# Tuning a nanobody against a Streptomyces excisionase

The target was an excisionase from Streptomyces, or possibly a single domain of it, and the binder was a nanobody (VHH) of 120 residues.

Target sequence: MAVPIPESLAVPSVLVSIDEAHGLLRGTPYEPSKSTIRRWIPRHGMFVRRIDGCDYVGMDELVTAHREETAARLRAAARKRERSKS

Starting nanobody: QVQLQESGGGLVQPGGSLRLSCAASGSTSSILAMGWYRQAPGKQREQVATILKTGRAFYADSVKGRFTISRDNAKNTVYLQMNSLKPEDTAVYYCNALSLNGGYLQVESWGQGTQVTVSS

Modelled complex:
């Protein structure tokens, strides 16, 4: 049985533009819009790097933000199901 | 769920070449990135090369210009072409993937790795 690698060790330490971040997450069940990704920046404390007129974020930061946003959605859905019972 | 299988390692002289393969199976449409890392005895793991599903590739400084990562979409397979090999490249090479599972992005690595030995 293979041992899972900790996410922090295996996530690429690279910069991605907002457009590329959107493209990476396109087609996922929780596909964010570009404007949603931009809202993650202040919400999750992501560091924006402006290079040649384009905004970039770290891929590791993007993956962390996605995980936190997904967890929040799952908690909200669970709370909604509990309120609709009796 | 994604399963990964590494192959292609071996013993080679300095200056030689090898091509590593990583075949992905299972829920491969959910893979956002695939790549290689390596670990030599007594050393920390090192990310070697990564290819995003957008096609963009990234390399560790120690391998730039010598290694090339590529993807065959029809076979769901990622390759690492290693040229101009040096003794310092000796390590076990592991494939990894960043995939979506149950709404979460997760790192997958399922193999024992493949040994690359560069020695005269």
């Amino acid at each position: 049985m293979a041992v899972p690698i900790p996410e922090s060790l295996a996530v690429p330490s690279v910069l991605v533009s907002i457009d590329e971040a959107h493209g990476l997450l396109r087609g996922t069940p929780y596909e964010p819009s570009k404007s949603t990704i931009r809202r993650w920046i202040p919400r999750h404390g992501m560091f924006v790097r402006r290079i040649d007129g384009c905004d970039y974020v770290g891929m590791d930061e993007l993956v962390t933000a996605h995980r936190e946003e997904t967890a929040a959605r799952l908690r909200a859905a669970a709370r909604k199901r509990e309120r609709s019972k009796s | 769920q994604v399963q990964l299988q590494e192959s292609g390692g071996g013993l080679v002289q300095p200056g030689g070449s090898l091509r590593l393969s990583c075949a992905a199976s299972g829920s491969t449409s959910s893979i956002l990135a695939m790549g290689w890392y390596r670990q030599a005895p007594g050393k920390q793991r090192e990310q070697v090369a990564t290819i995003l599903k957008t096609g963009r590739a990234f390399y560790a400084d120690s391998v730039k210009g010598r290694f090339t990562i590529s993807r065959d979409n029809a076979k769901n397979t990622v390759y690492l072409q290693m040229n101009s090999l040096k003794p310092e490249d000796t390590a076990v090479y592991y494939c990894n993937a960043l995939s979506l599972n149950g709404g979460y992005l997760q790192v997958e690595s399922w193999g024992q790795g493949t040994q690359v030995t560069v020695s005269s």

Numbering runs sequentially along each chain, without an antibody scheme. All structures and binding outcomes here came from computational prediction, and none was measured in an experiment.

The site combined an extended stretch near the target's N terminus, running through P12, V14 and L15, with a helical surface carrying E20, L24, M59, V63 and H66 and the adjoining loop at T28 and P29. Each design made one swap in the nanobody and was compared with the parent sequence, meaning the best one found up to then.

## R56Y

R56, in the nanobody's CDR2, lay against the target's E20, formed a salt bridge with it and hydrogen bonded to the backbone of L15. Swapping it for tyrosine was predicted to be very harmful. The variant could not be placed on the target with any confidence, so its contacts were unknown. Tyrosine lacks the charge and the flexible reach of arginine, and probably could not serve both the carboxylate and the backbone. R56 stayed.

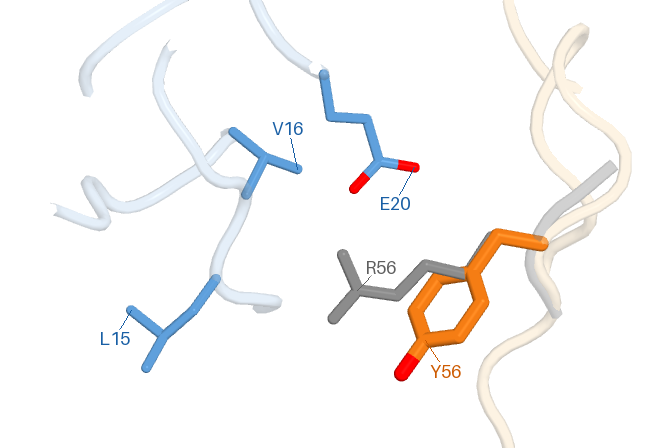
R56Y laid onto the parent's pose near L15, V16 and E20, with the old side chain in gray, the new one in orange and the target's residues in blue. In every panel, a dashed line is a polar contact in that particular model; a bond that most other predictions lack is treated as absent in the text.

## Q106W

Q106, in CDR3, had no consistent partner on the target. Tryptophan here was predicted to be helpful, and this design became the parent sequence. W106 nestled against the target's L25, V63, H66 and R67 and hydrogen bonded to H66. An indole offers a broad nonpolar face along with an NH donor, which plausibly suited this mixed patch.

The pose also shifted. The nanobody's framework residue Q47 met P12 and S13, hydrogen bonding to the S13 backbone, while its Y37 left I5, L100 left T28 and Y104 left R67. Some of the gain may have come from that reseating.

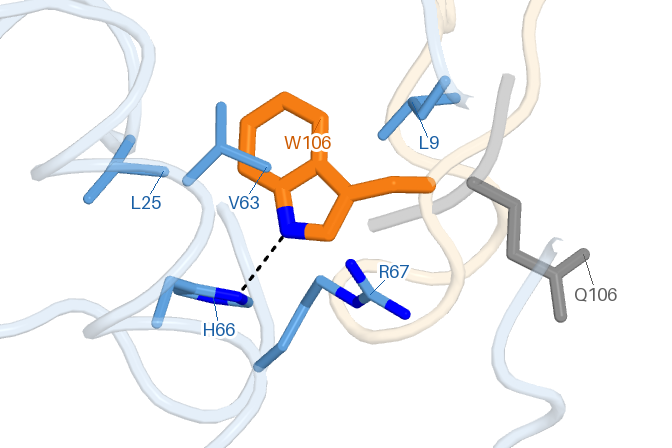
Q106W among the target's L9, L25, V63, H66 and R67.

## T50R

The short CDR2 residue T50 rested against the target's P12. Arginine in its place was predicted to be harmful and was not kept. R50 still touched P12 and added a hydrogen bond to the backbone of A10, but the nanobody's Q47 no longer lay against P12 and S13. A long, charged side chain may have crowded this mostly nonpolar stretch, costing more than the hydrogen bond returned.

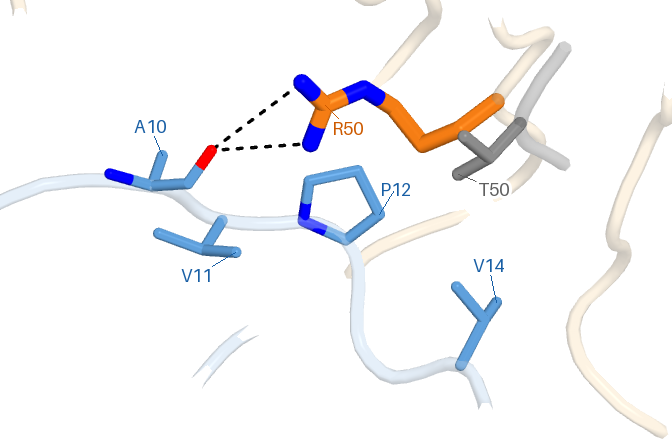
T50R beside the target's A10, V11, P12 and V14.

## L98V

In the parent sequence, L98 of CDR3 sat against the target's L9 and V11. Shortening it to valine proved harmful in the prediction, so leucine remained. V98 touched P12 instead of those residues, and the nanobody's L52 lost contact with L24. Valine is also hydrophobic, so the likely problem was its shape, with too little reach to cover L9 and V11.

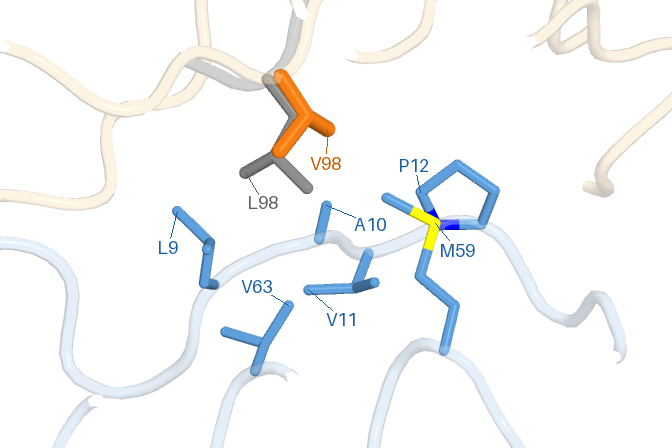
L98V with the target's L9, A10, V11, P12, M59 and V63.

## A33F

A33, in CDR1, only grazed the target's P12. The swap to phenylalanine was predicted to be harmful, and the parent stood. The ring did find partners in V11, P12 and M59, and the nanobody's L100 and Y104 picked up T28 and T70, respectively. However, Q47 lost its hold on P12 and S13, hydrogen bond included. The extra bulk probably wedged that part of the interface apart.

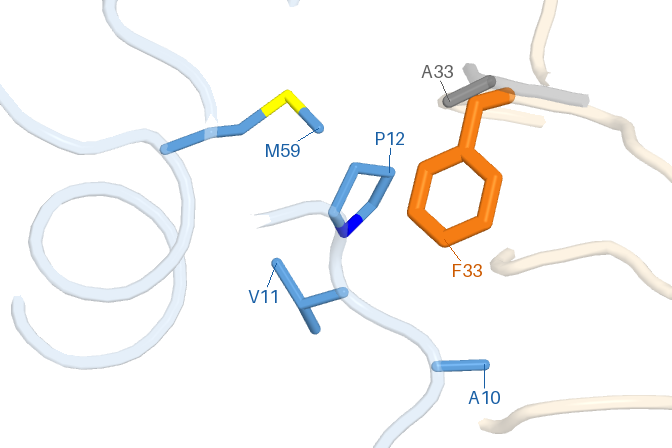
A33F next to the target's A10, V11, P12 and M59.

## F58L

F58 of CDR2 leaned on the target's V14. Leucine was predicted to be harmless but no better, and was not adopted. L58 kept the V14 contact, although the nanobody's L52 slipped off L24. This spot seemed content with a nonpolar side chain, whether aromatic or aliphatic.

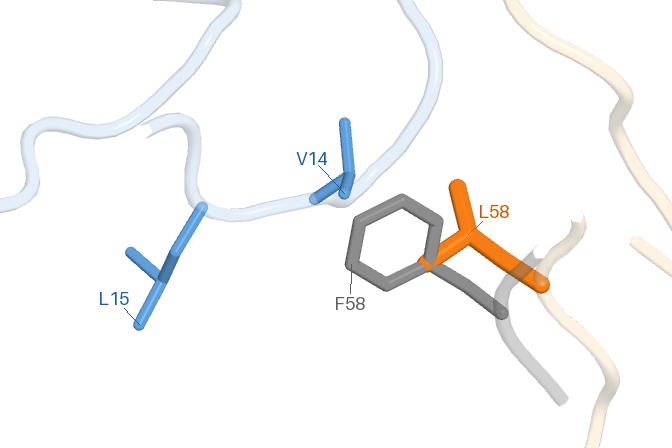
F58L near the target's V14 and L15.

## L105V

L105, in CDR3, had touched the target's V63 and H66 at the start, but had no regular contact in the parent carrying W106. Changing it to valine came out as harmless, with no predicted gain, and L105 was retained. V105 was equally unengaged, which probably explained the indifference. The nanobody's L52 lost its L24 contact here too, evidently at little cost.

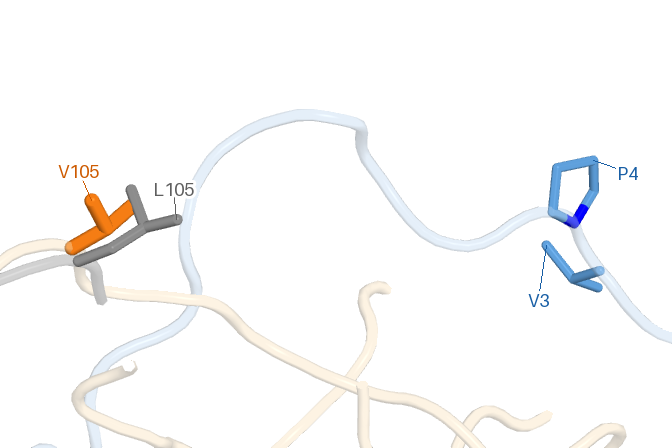
L105V with the target's V3 and P4.

## G102Y

G102 of CDR3 just brushed the target's P29. For all its added bulk, tyrosine was predicted to be harmless, though it brought no benefit and was left behind. Y102 only skimmed P29 and Y30. Elsewhere, the nanobody's Y104 gained T70, and Q47 no longer lay against S13. The position apparently had room for a ring but no pocket to reward one.

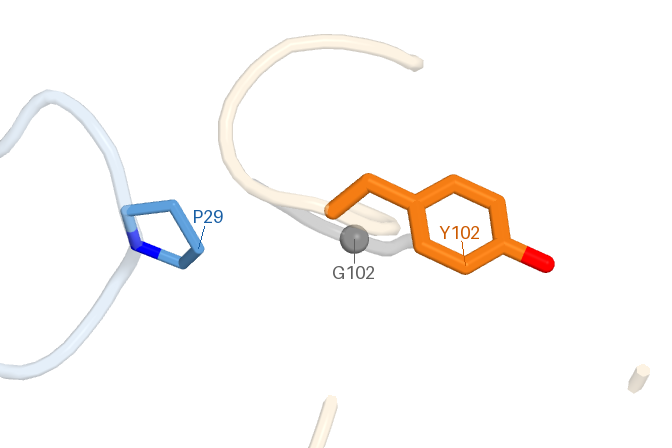
G102Y close to the target's P29.

## G103R

The neighboring G103 made glancing contact with the target's T28, P29 and H66. Replacing it with arginine was predicted to be harmful, so glycine stayed. R103 settled against P29 and Y30, while the nanobody's L100 gained T28 and Y104 gained T70 and L74. These added contacts did not explain the decline. One possibility was that the loop needed a backbone shape that glycine adopts more easily than other residues.

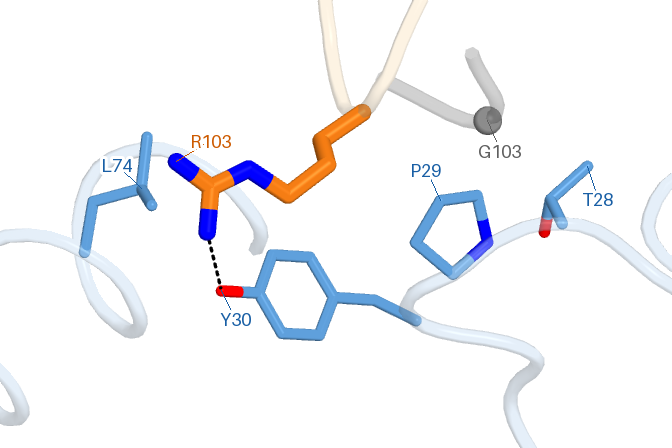
G103R with the target's T28, P29, Y30 and L74.

## L32I

L32, in CDR1, lay against the target's L24. Its isomer isoleucine was predicted to be helpful, and I32 joined W106 in the parent sequence. The partner was still L24 and no other contact changed, so the contacts gave no explanation. Branching at the beta carbon may have improved the fit or steadied the loop.

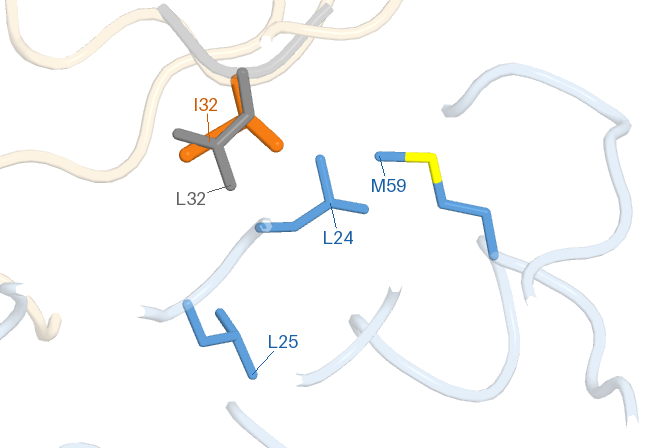
L32I beside the target's L24, L25 and M59.

## L52T

L52 of CDR2 spanned the target's L24 and M59. The prediction for threonine was harmful, and the swap was dropped. T52 kept L24 but no longer reached M59. The nanobody's T54 also came away from E20 and L24, losing its hydrogen bond to E20, while F58 picked up S13. Leucine probably did double duty, covering a hydrophobic patch and holding its CDR2 neighbor in position, which the smaller, more polar threonine could not do.

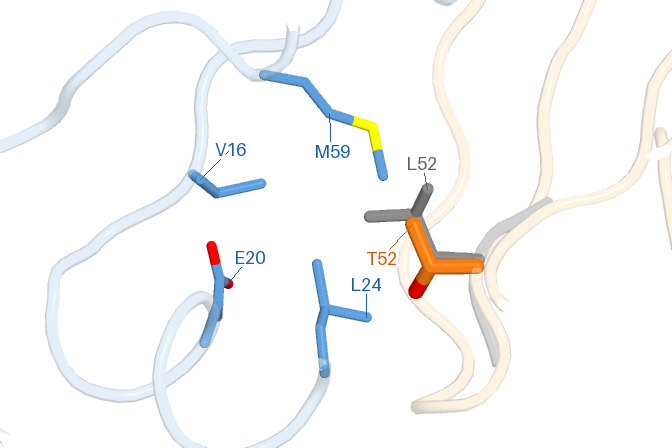
L52T among the target's V16, E20, L24 and M59.

## E108D

E108, in CDR3, touched the target's L9 and hydrogen bonded to the backbone of A10. Trimming it to aspartate was predicted to be helpful, and D108 was carried forward with I32 and W106. Both interactions persisted, so the contacts alone did not account for the gain. A carboxylate on a shorter tether has less flexibility to give up on binding, which may have made the same hydrogen bond cheaper.

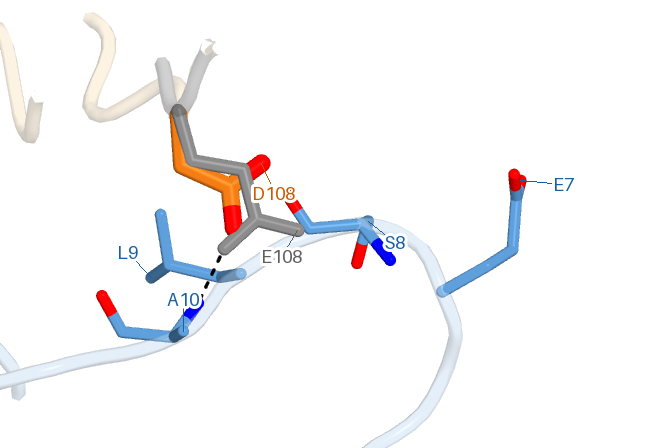
E108D alongside the target's E7, S8, L9 and A10.

## L100F

L100 of CDR3 rested on the target's H66. Enlarging it to phenylalanine was predicted to be severely harmful, and the parent kept its leucine. F100 touched T28 and P29 as well as H66, and the nanobody's Y104 gained T70 and L74, but its K53 lost the hydrogen bond to the backbone of R26. The rigid ring may have pushed against the target's loop and disturbed that bond, although the size of the penalty was not obvious from the contacts.

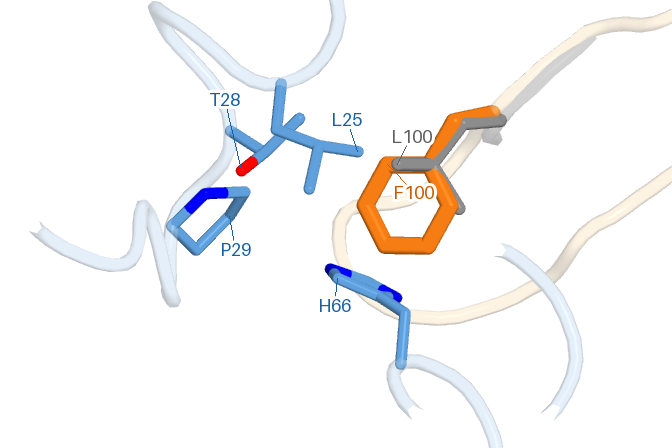
L100F with the target's L25, T28, P29 and H66.

## G103S

In the current parent, G103 lightly brushed the target's T28, P29, H66 and T70. Serine was predicted to be harmful there and was not taken up. S103 sat against T28 and P29, and the nanobody's Y104 gained T70. Since a small, neutral residue also fared poorly, arginine's length and charge could not be the whole story at this position. Losing glycine's backbone freedom would fit both results.

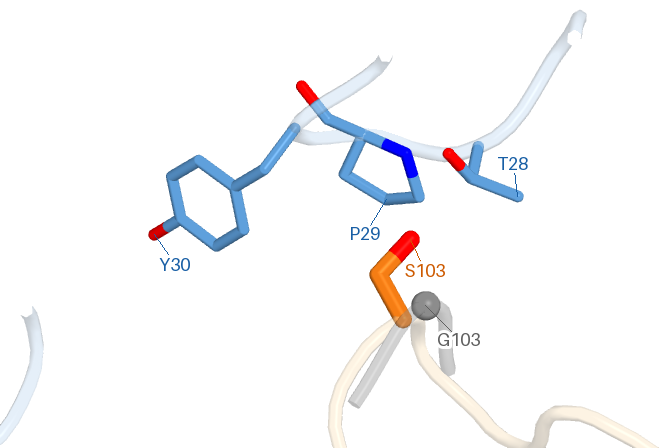
G103S near the target's T28, P29 and Y30.

## Y104G

Y104, in CDR3, had contacted the target's R67, T70, A71 and L74 at the start, but by now only grazed H66 and T70. Removing the side chain altogether was predicted to be harmless, without improving on the parent, which kept Y104. G104 made faint contact with P29, H66 and T70, and the nanobody's L100 gained T28. The tyrosine had apparently been contributing little in this pose.

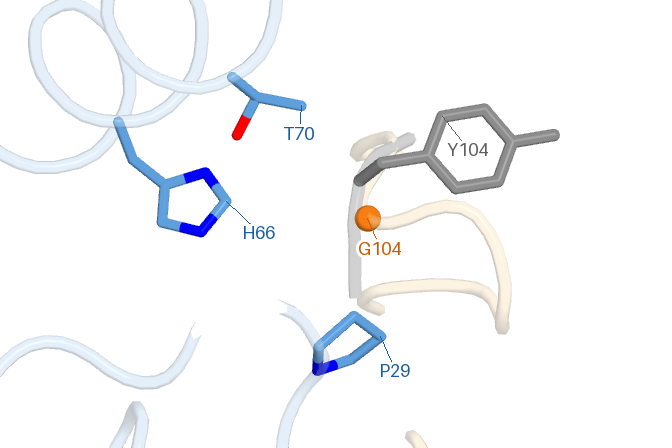
Y104G with the target's P29, H66 and T70.

## G103N

This design put asparagine in place of G103, with its light touch on the target's T28, P29, H66 and T70. The swap was predicted to be harmful, leaving the parent unchanged. N103 found no lasting partner, though the nanobody's L100 gained T28. Arginine, serine and asparagine had thus all fallen short, whether or not they engaged the target. That pointed toward a need for glycine's flexibility or tiny size.

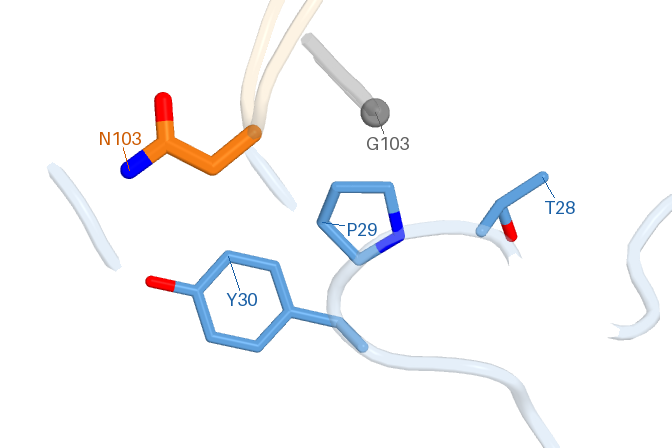
G103N beside the target's T28, P29 and Y30.

## The best design: L32I + Q106W + E108D

The best design carried L32I + Q106W + E108D. It was predicted to be far better than the starting nanobody, and its interface was modelled with confidence.

Final nanobody: QVQLQESGGGLVQPGGSLRLSCAASGSTSSIIAMGWYRQAPGKQREQVATILKTGRAFYADSVKGRFTISRDNAKNTVYLQMNSLKPEDTAVYYCNALSLNGGYLWVDSWGQGTQVTVSS

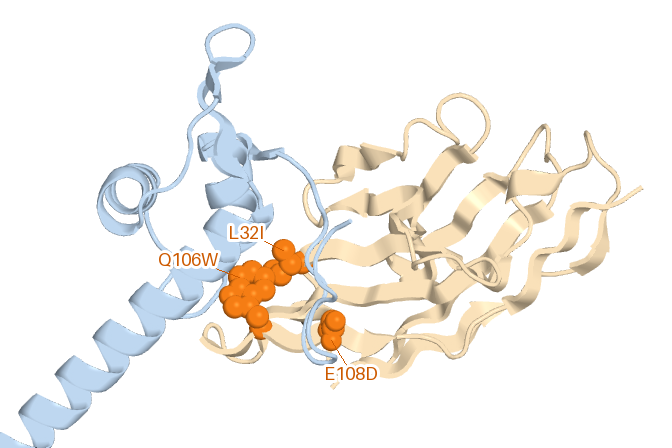
The whole final complex, with the target in pale blue, the nanobody in pale orange and the side chains that differ from the start as orange spheres.

## What this target wants from a binder

The predictions favored a large aromatic side chain at nanobody position 106, where tryptophan covered the target's L25, V63, H66 and R67. Around it they favored medium aliphatic residues: I32 on the target's L24, L52 across L24 and M59, L98 on L9 and V11, and L100 on H66. Either phenylalanine or leucine at 58 served for V14.

The polar anchors were R56, pairing with the target's E20 and the L15 backbone, and a short acid at 108, bonding to the A10 backbone. The nanobody's Q47, K53 and T54 also supplied hydrogen bonds in the model, but were never swapped themselves.

The predictions argued against bulk at 33 and 50 near the target's P12, a ring at 100, smaller residues at 52 and 98, tyrosine at 56, and giving up glycine at 103. Positions 102, 104 and 105 tolerated the swaps tried. Extra contact was a poor guide by itself, since several designs touched more of the target and were predicted to fare worse, while two helpful swaps simply reshaped a side chain that kept its partners.